Engineer: The target is phosphopantetheine adenylyltransferase from Paenibacillus.

Target sequence: MRAIYPGSFDPFTLGHLNILERAVRLFDHIDIVVAGNRSKQYMFTADQRYRIVQLSTEHITNSISVVSFPGIVADYIKDNKIDVIIRGIRGSSDLDYEIKLEQYNRKACFAETIYLTPGTEHLNTSSTLVRMFLQTNKPELAAEYVTPNALDYIMQA

Starting minibinder: SLRKYREEFEEAEKTSKNPKELAKEAYEIFAKILQEEVGMSEEEARRMVKELFGDDFDGDDEEDKSDFINEARAVLNFFMNLSPEELKELFKR

A model of the two together, with the target as the first chain:
């Protein structure tokens, strides 16, 4: 059974890591799919986003593969015969949109979606907050939202 | 004073017909916060909001639309925990 954890991860955060750490208890192996869309602006390049995920997940490398995919996640699922899509869910307000995403993926491929909730301390963890702290030259605030190795890489880039 | 923006966002969540319309309303709310509470010009505020949220809300990707709501709520909750002085300092160069 093949599972993916897809996202843009701009950047990967402790909230994403919390979901992933819970998921590796359920699956022997998970592809972390760093999705990219050339029509969208990201703070980090695809290579940087990929590297940040690698640096954030060094403690579980035997349970995961990090993949950079410049396309629609549904195509990755179909091309790789993925069985399970892992998504995070935080509350009732995002449920309607998650249901629509599941319906789209079901039409495009045979993968099933499972939802995991983040730990309470990660309910407000956000890639957007990390980007904001970097844009406003407050990188010390980003330290609460990313792993130390990821932050060191981000600060050097 | 930031409570009024939270109430405005919650109302937008209830009344918006689709994620793209919600994203437009959220952009306006954040631009208003930056203008009224931080003192940015309208052009500066809109540029900052676009840089923070990018093009995710304009995309065709259903994953982007689901993630947008979580991101917008997280930013607003973070602002709600700041004093007016702390909010101004966050955007001070």
């Amino acid at each position: 059974m093949r599972a993916i954890y897809p996202g843009s991860f701009d950047p990967f955060t402790l909230g994403h890591l919390n979901i992933l750490e819970r998921a590796v208890r359920l699956f022997d192996h998970i592809d972390i799919v760093v999705a990219g869309n050339r029509s969208k602006q990201y703070m980090f390049t695809a290579d940087q986003r990929y590297r940040i995920v690698q640096l954030s997940t060094e403690h579980i490398t035997n349970s995961i593969s990090v993949v950079s995919f410049p396309g629609i996640v549904a195509d990755y699922i179909k091309d790789n015969k993925i069985d399970v899509i892992i998504r995070g869910i935080r509350g009732s307000s995002d449920l309607d949109y998650e249901i629509k995403l599941e319906q789209y993926n079901r039409k495009a491929c045979f993968a099933e979606t499972i939802y995991l909730t983040p730990g309470t301390e990660h309910l407000n963890t956000s890639s957007t907050l990390v980007r904001m702290f970097l844009q406003t030259n407050k990188p010390e605030l980003a330290a609460e939202y990313v792993t130390p190795n990821a932050l060191d890489y981000i600060m050097q880039a | 004073s930031l409570r009024k923006y939270r109430e405005e966002f919650e109302e937008a969540e209830k009344t918006s017909k689709n994620p793209k319309e919600l994203a437009k309303e959220a952009y306006e709310i954040f631009a208003k916060i930056l203008q009224e509470e931080v003192g940015m010009s309208e052009e500066e505020a809109r540029r900052m909001v676009k840089e923070l949220f990018g093009d995710d809300f304009d995309g065709d990707d259903e994953e982007d639309k689901s993630d947008f709501i979580n991101e917008a709520r997280a930013v607003l909750n973070f602002f709600m925990n700041l004093s007016p002085e702390e909010l101004k300092e966050l955007f001070k160069r």

Analyst: All structures and binding outcomes here are computed, with no measured affinities behind them.

Engineer: Does the binder variant Asp56→Arg/Asp64→Glu/Lys92→Glu compromise binding relative to the start?

Analyst: No, predicted binding is about equal. Loop residue Arg56 gains a salt bridge to target Asp10 but sits near the like-charged Arg131. On helix 4, position 64 trades a salt bridge to target Lys40 for a hydrogen bond to Tyr42, while loop position 92 stays peripheral. Gains and losses may cancel, and the start remains the parent sequence.

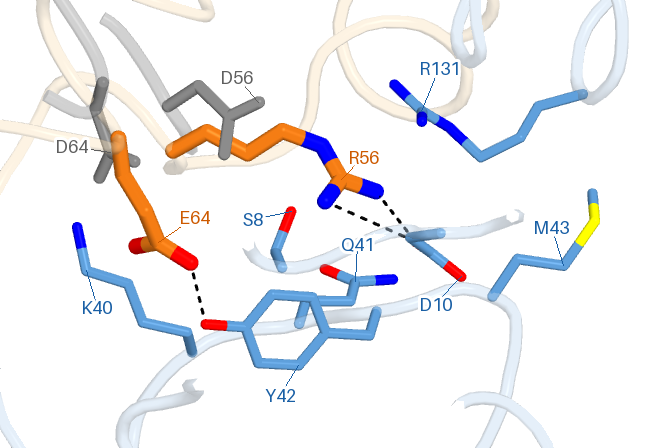
Asp56→Arg/Asp64→Glu near target Asp10, Lys40, Tyr42 and Arg131, with old side chains gray, new ones orange and target residues blue. These views use one predicted model apiece and draw its polar contacts as dashes; the text counts only contacts that most of the models share.

Engineer: How does Asp56→Glu/Ala74→Ser/Val75→Trp alter the interaction?

Analyst: The predicted interaction is greatly diminished. Glu56 finds no lasting partner. On helix 4, Ser74 hydrogen-bonds to target Arg90 instead of resting on Asn124, and Trp75 contacts target Leu129 and Met132, where valine met Thr128 and Leu129. Tryptophan may be too bulky here, though its effect isn't isolated.

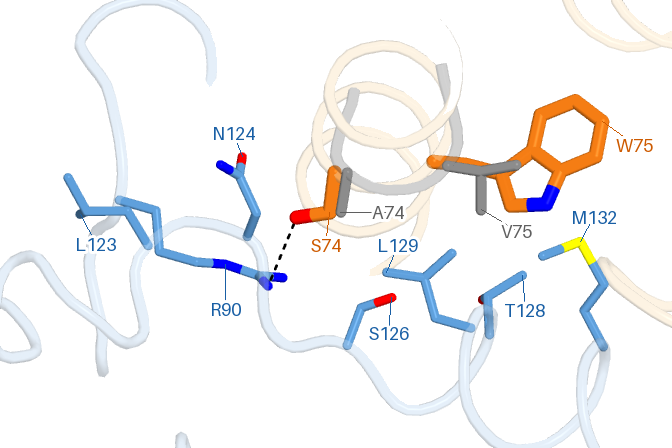
Ala74→Ser/Val75→Trp beside target Arg90, Asn124, Thr128, Leu129 and Met132.

Engineer: Does Leu52→Met/Phe78→Tyr bring about stronger binding?

Analyst: Yes, stronger binding is predicted, and this becomes the parent sequence. Like the leucine, Met52 on helix 3 lies against target Met132 and hydrogen-bonds through its backbone to Arg131. Tyr78 on helix 4 keeps phenylalanine's hydrophobic partners, target Leu129, Met132 and Phe133. These unchanged contacts don't explain the gain.

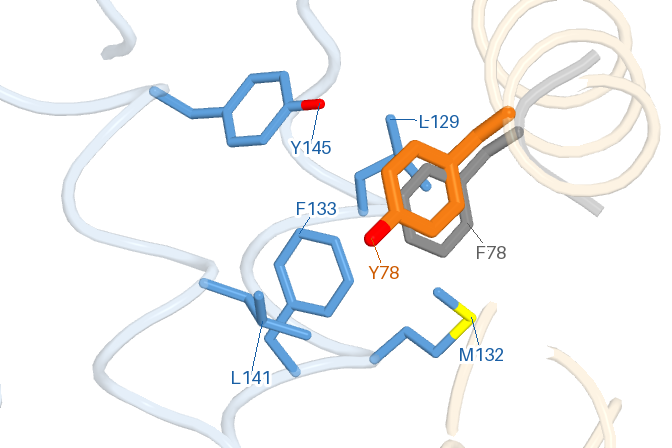
Phe78→Tyr beside target Leu129, Met132 and Phe133.

Engineer: After Met48→Leu/Asn70→Ser/Asn77→Lys, does the binder bind more or less avidly?

Analyst: Apparently neither; modelled binding looks unchanged, so the parent stays. On helix 3, position 48 loosens its contact with target Thr136. On helix 4, Ser70 hydrogen-bonds to target Arg90 where asparagine bonded to Asp94, and Lys77 touches target Asn124 without the former hydrogen bond. Binder Arg73 gains a salt bridge to Asp94, perhaps compensating.

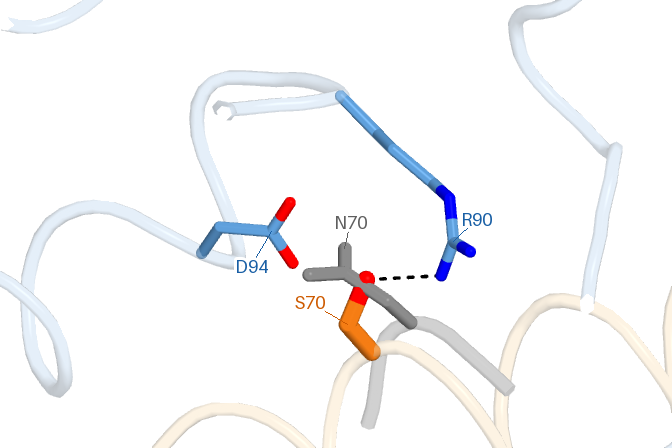
Asn70→Ser beside target Arg90 and Asp94.

Engineer: What does Met48→Thr/Met52→Phe/Asn70→Gly do to recognition of the target?

Analyst: Predicted recognition is essentially the same, and the parent stands. Thr48 loses target Thr136, while Phe52 keeps methionine's contacts and adds target Gln135. Gly70 gives up target Asp94, making only a backbone hydrogen bond to Arg90. Position 52 seems to accept several hydrophobic shapes, and the asparagine at 70 looks dispensable.

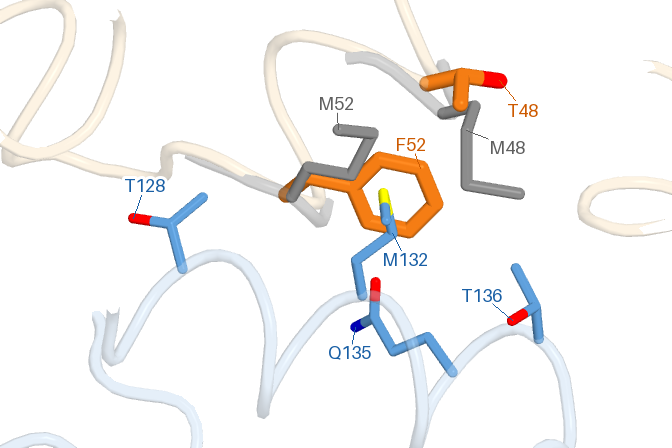
Met52→Phe/Met48→Thr near target Met132, Gln135 and Thr136.

Engineer: Does Glu63→Tyr/Lys65→Phe/Asn70→Ser compromise recognition?

Analyst: No, computed recognition is unaffected, and the parent is kept. All three lie on helix 4. Tyr63 loses the salt bridge to target Arg87, but nestles against the target's Val73, Ile77, Arg87 and Leu101 and hydrogen-bonds to Asn105, plausibly an even exchange. Phe65 makes no stable contact, and Ser70 bonds to both target Arg90 and Asp94.

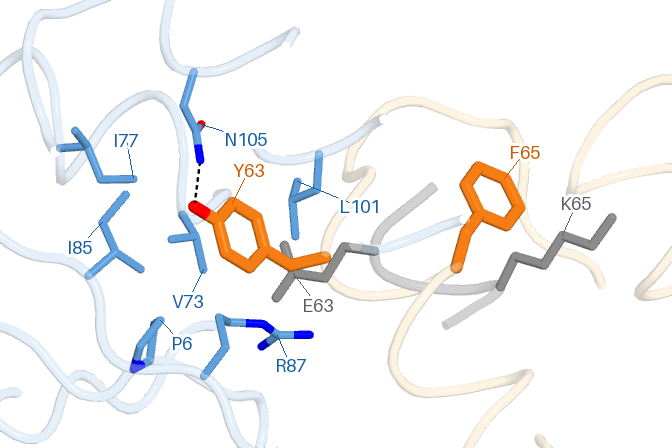
Glu63→Tyr/Lys65→Phe with target Val73, Ile77, Arg87, Leu101 and Asn105.

Engineer: Does Met48→Thr/Asn70→Glu/Tyr78→Val compromise binding relative to the parent sequence?

Analyst: Yes, severely, according to the predictions. Val78 retains only target Leu129, losing Met132 and Phe133. Glu70 forms a salt bridge with target Arg90 but brings negative charge close to Asp94. Thr48 again loses target Thr136, which was tolerated earlier, so lost aromatic coverage, charge repulsion or both are likelier causes.

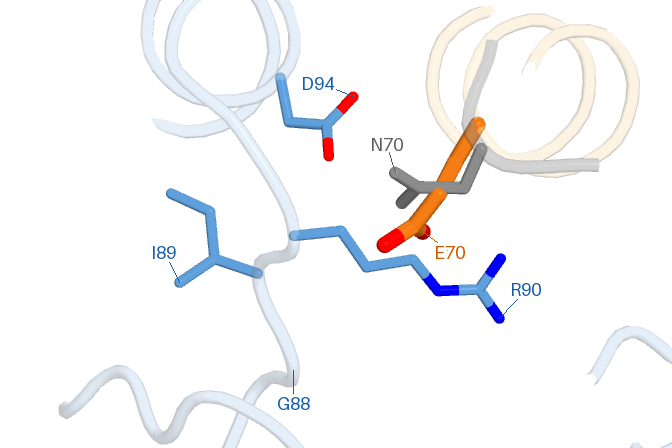
Asn70→Glu beside target Arg90 and Asp94.

Engineer: How does Asp55→Ser/Glu62→Met alter the interaction?

Analyst: It leaves the predicted interaction about level, so neither substitution is kept. Loop residue Ser55 loses aspartate's hydrogen bond to the target Gln41 backbone. On helix 4, Met62 settles onto target Tyr97 and Leu101, which glutamate only grazed, and bonds to Tyr97 through its backbone. That packing may offset the loop's loss.

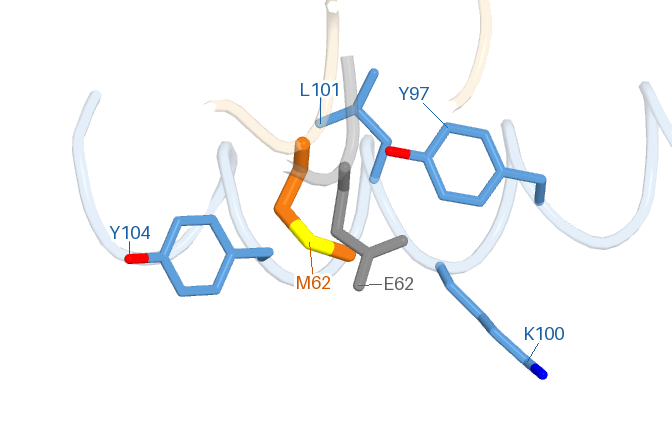
Glu62→Met beside target Tyr97 and Leu101.

Engineer: Does Glu62→Thr/Asn70→Thr/Leu90→Ile bring about stronger binding?

Analyst: No, predicted binding matches the parent, which stays. Thr62 remains marginal, and Thr70 preserves the hydrogen bond to target Asp94. On helix 5, Ile90 keeps target Phe133, loses Met132 and adds a backbone hydrogen bond to Thr136. This end of the hydrophobic patch appears to tolerate different branching.

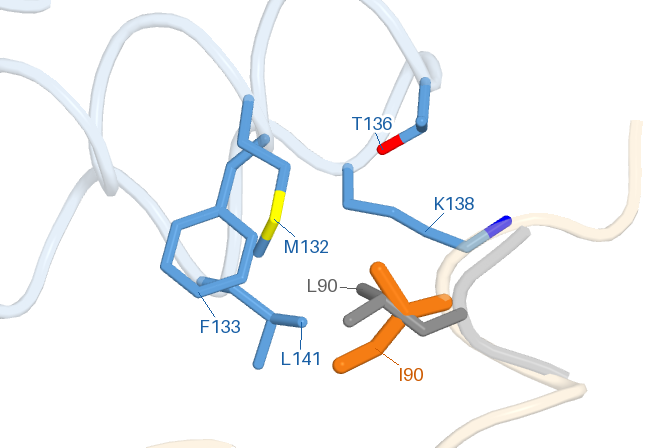
Leu90→Ile near target Met132, Phe133 and Thr136.

Engineer: After Glu62→Tyr/Ser66→His/Arg73→Ser, is binding more or less avid?

Analyst: Less avid, the predictions suggest. Along helix 4, Tyr62 reaches target Tyr104, and His66 keeps serine's hydrogen bond to target Glu98 while adding packing. But Ser73 loses arginine's bond to target Ser93, and binder Asn70 loses its bond to Asp94. Losing those polar links may be responsible, though the larger rings could also contribute.

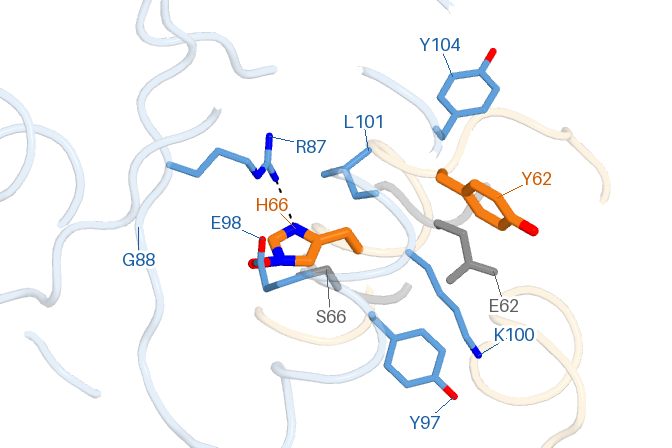
Ser66→His/Glu62→Tyr near target Tyr97, Glu98, Leu101 and Tyr104.

Engineer: What is the effect of Val49→Leu/Glu51→Val/Asn70→Ser on recognition?

Analyst: Predicted recognition improves, making this the new parent sequence. On helix 3, position 49 has no lasting target contact either way. Val51 keeps glutamate's contact with target Gln135 and adds packing and a backbone hydrogen bond to Arg131. Nearby, binder Lys50 bonds to target Gln41, and the binder's Met52 backbone to Thr128. Ser70 bonds to target Arg90 as well as Asp94, but serine also appeared in neutral variants, so a better-seated helix 3 is the likelier explanation.

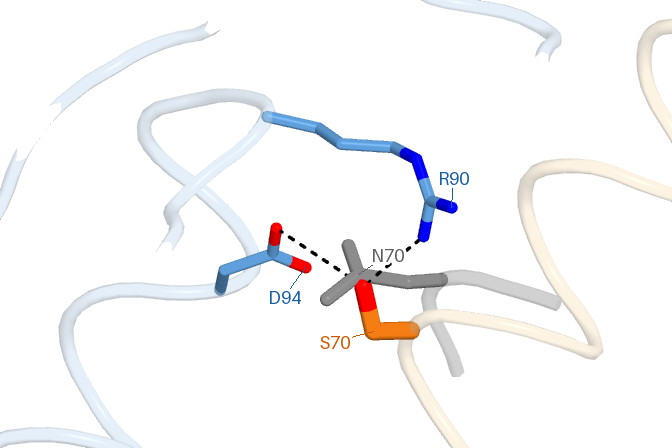
Asn70→Ser with target Arg90 and Asp94.

Engineer: Does Glu62→Val/Ser66→Ala compromise recognition?

Analyst: No, modelled recognition holds steady, and the parent is retained. Val62 rests on target Leu101, which glutamate only brushed, while Ala66 loses the hydrogen bond to target Glu98. That bond seems expendable, at least alongside the added packing.

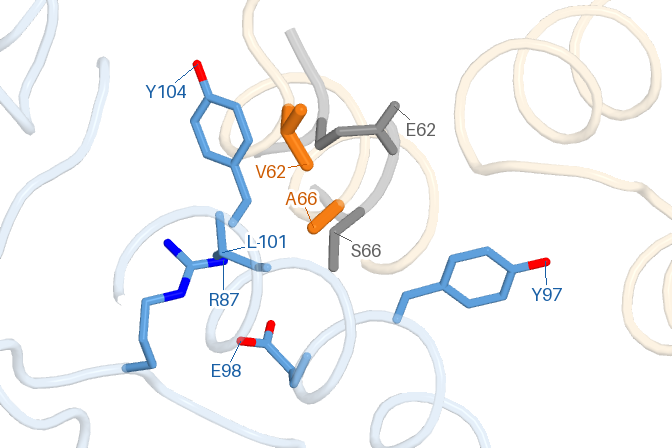
Ser66→Ala/Glu62→Val near target Tyr97, Glu98 and Leu101.

Engineer: Does Glu13→Asp/Ser66→Leu/Ala74→Val compromise binding relative to the parent?

Analyst: No, it's a predicted improvement and becomes the parent sequence. Position 13 on helix 1 stays at the fringe. Leu66 exchanges the hydrogen bond to target Glu98 for packing against Tyr97, Glu98 and Leu101. Val74 fits against target Arg90, Asn124 and Ser126, which alanine scarcely reached. Filling both spaces with moderate hydrophobic side chains probably helps, though their shares can't be separated.

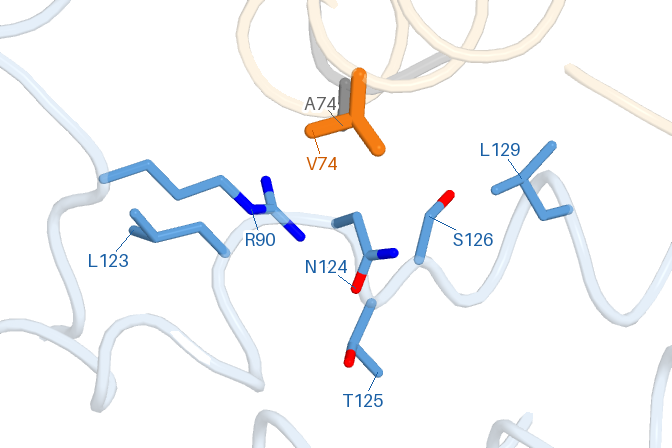
Ala74→Val beside target Arg90, Asn124 and Ser126.

Engineer: How does Arg6→Leu/Ala31→Lys/Phe57→Tyr alter the interaction?

Analyst: The computed interaction is essentially unaltered, and the parent stays. These positions, on helix 1, helix 2 and a loop respectively, make no sustained target contact before or after, which probably explains it.

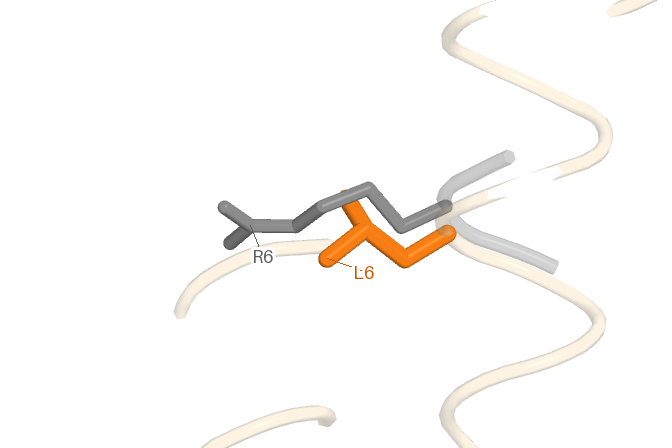
Arg6→Leu, with no target residue close enough to be drawn.

Engineer: Does Asn18→Val/Met52→Glu bring about stronger binding?

Analyst: No, predicted binding weakens sharply. Loop position 18 only skims target Tyr97 either way. Glu52 still meets target Arg131 and Met132 and adds Gln135, but loses Thr128, and binder Val51 comes away from Arg131 and Gln135. A carboxylate where leucine, methionine and phenylalanine were tolerated probably unseats helix 3, though that substitution isn't isolated.

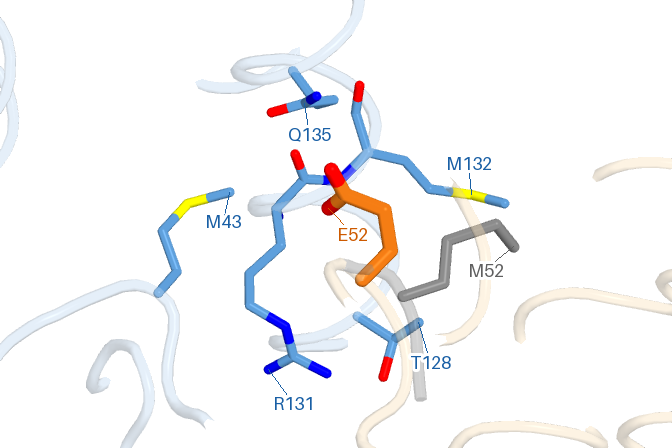
Met52→Glu near target Thr128, Arg131, Met132 and Gln135.

Engineer: Which design is best overall?

Analyst: The one carrying Glu13→Asp/Val49→Leu/Glu51→Val/Leu52→Met/Ser66→Leu/Asn70→Ser/Ala74→Val/Phe78→Tyr. It is predicted to bind far better than the start, with a confidently modelled interface.

Final sequence: SLRKYREEFEEADKTSKNPKELAKEAYEIFAKILQEEVGMSEEEARRMLKVMFGDDFDGDDEEDKLDFISEARVVLNYFMNLSPEELKELFKR

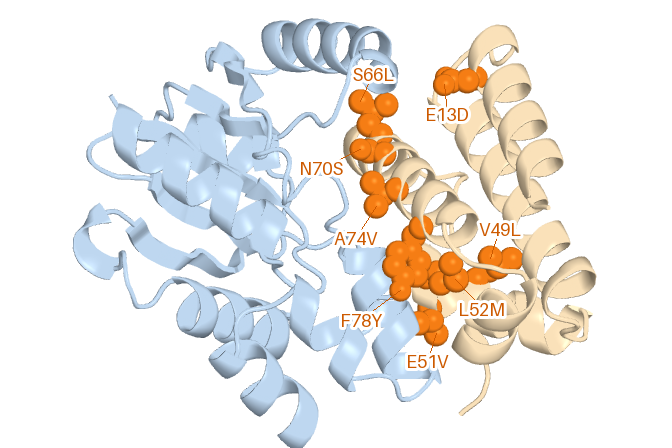
The whole final complex, with the target pale blue, the binder pale orange and side chains that differ from the start as orange spheres.

Engineer: What does this target want from a binder?

Analyst: The predictions favor hydrophobic coverage of the target helix bearing Thr128, Leu129, Met132 and Phe133. The binder supplies Met52, a compact Val75 and an aromatic at 78, supported by Phe53, Phe79, Leu90 and Phe91, with Val51 against target Arg131 and Gln135. They also favor leucine at 66 against target Tyr97 and Leu101, and valine at 74 against target Arg90, Asn124 and Ser126.

Polar contacts on helix 4 complete the interface. Binder Glu63 and Asp67 pair with target Arg87, and binder Glu71 bonds to target Arg90 and the Ser126 to Thr128 stretch. A neutral residue such as serine at 70 suits target Arg90 and Asp94, while binder Arg73 reaches Ser93 and Asp94.

The predictions argue against glutamate at 52 or 70, tryptophan at 75, and shrinking Arg73 or Tyr78, although each warning comes from a variant with several substitutions.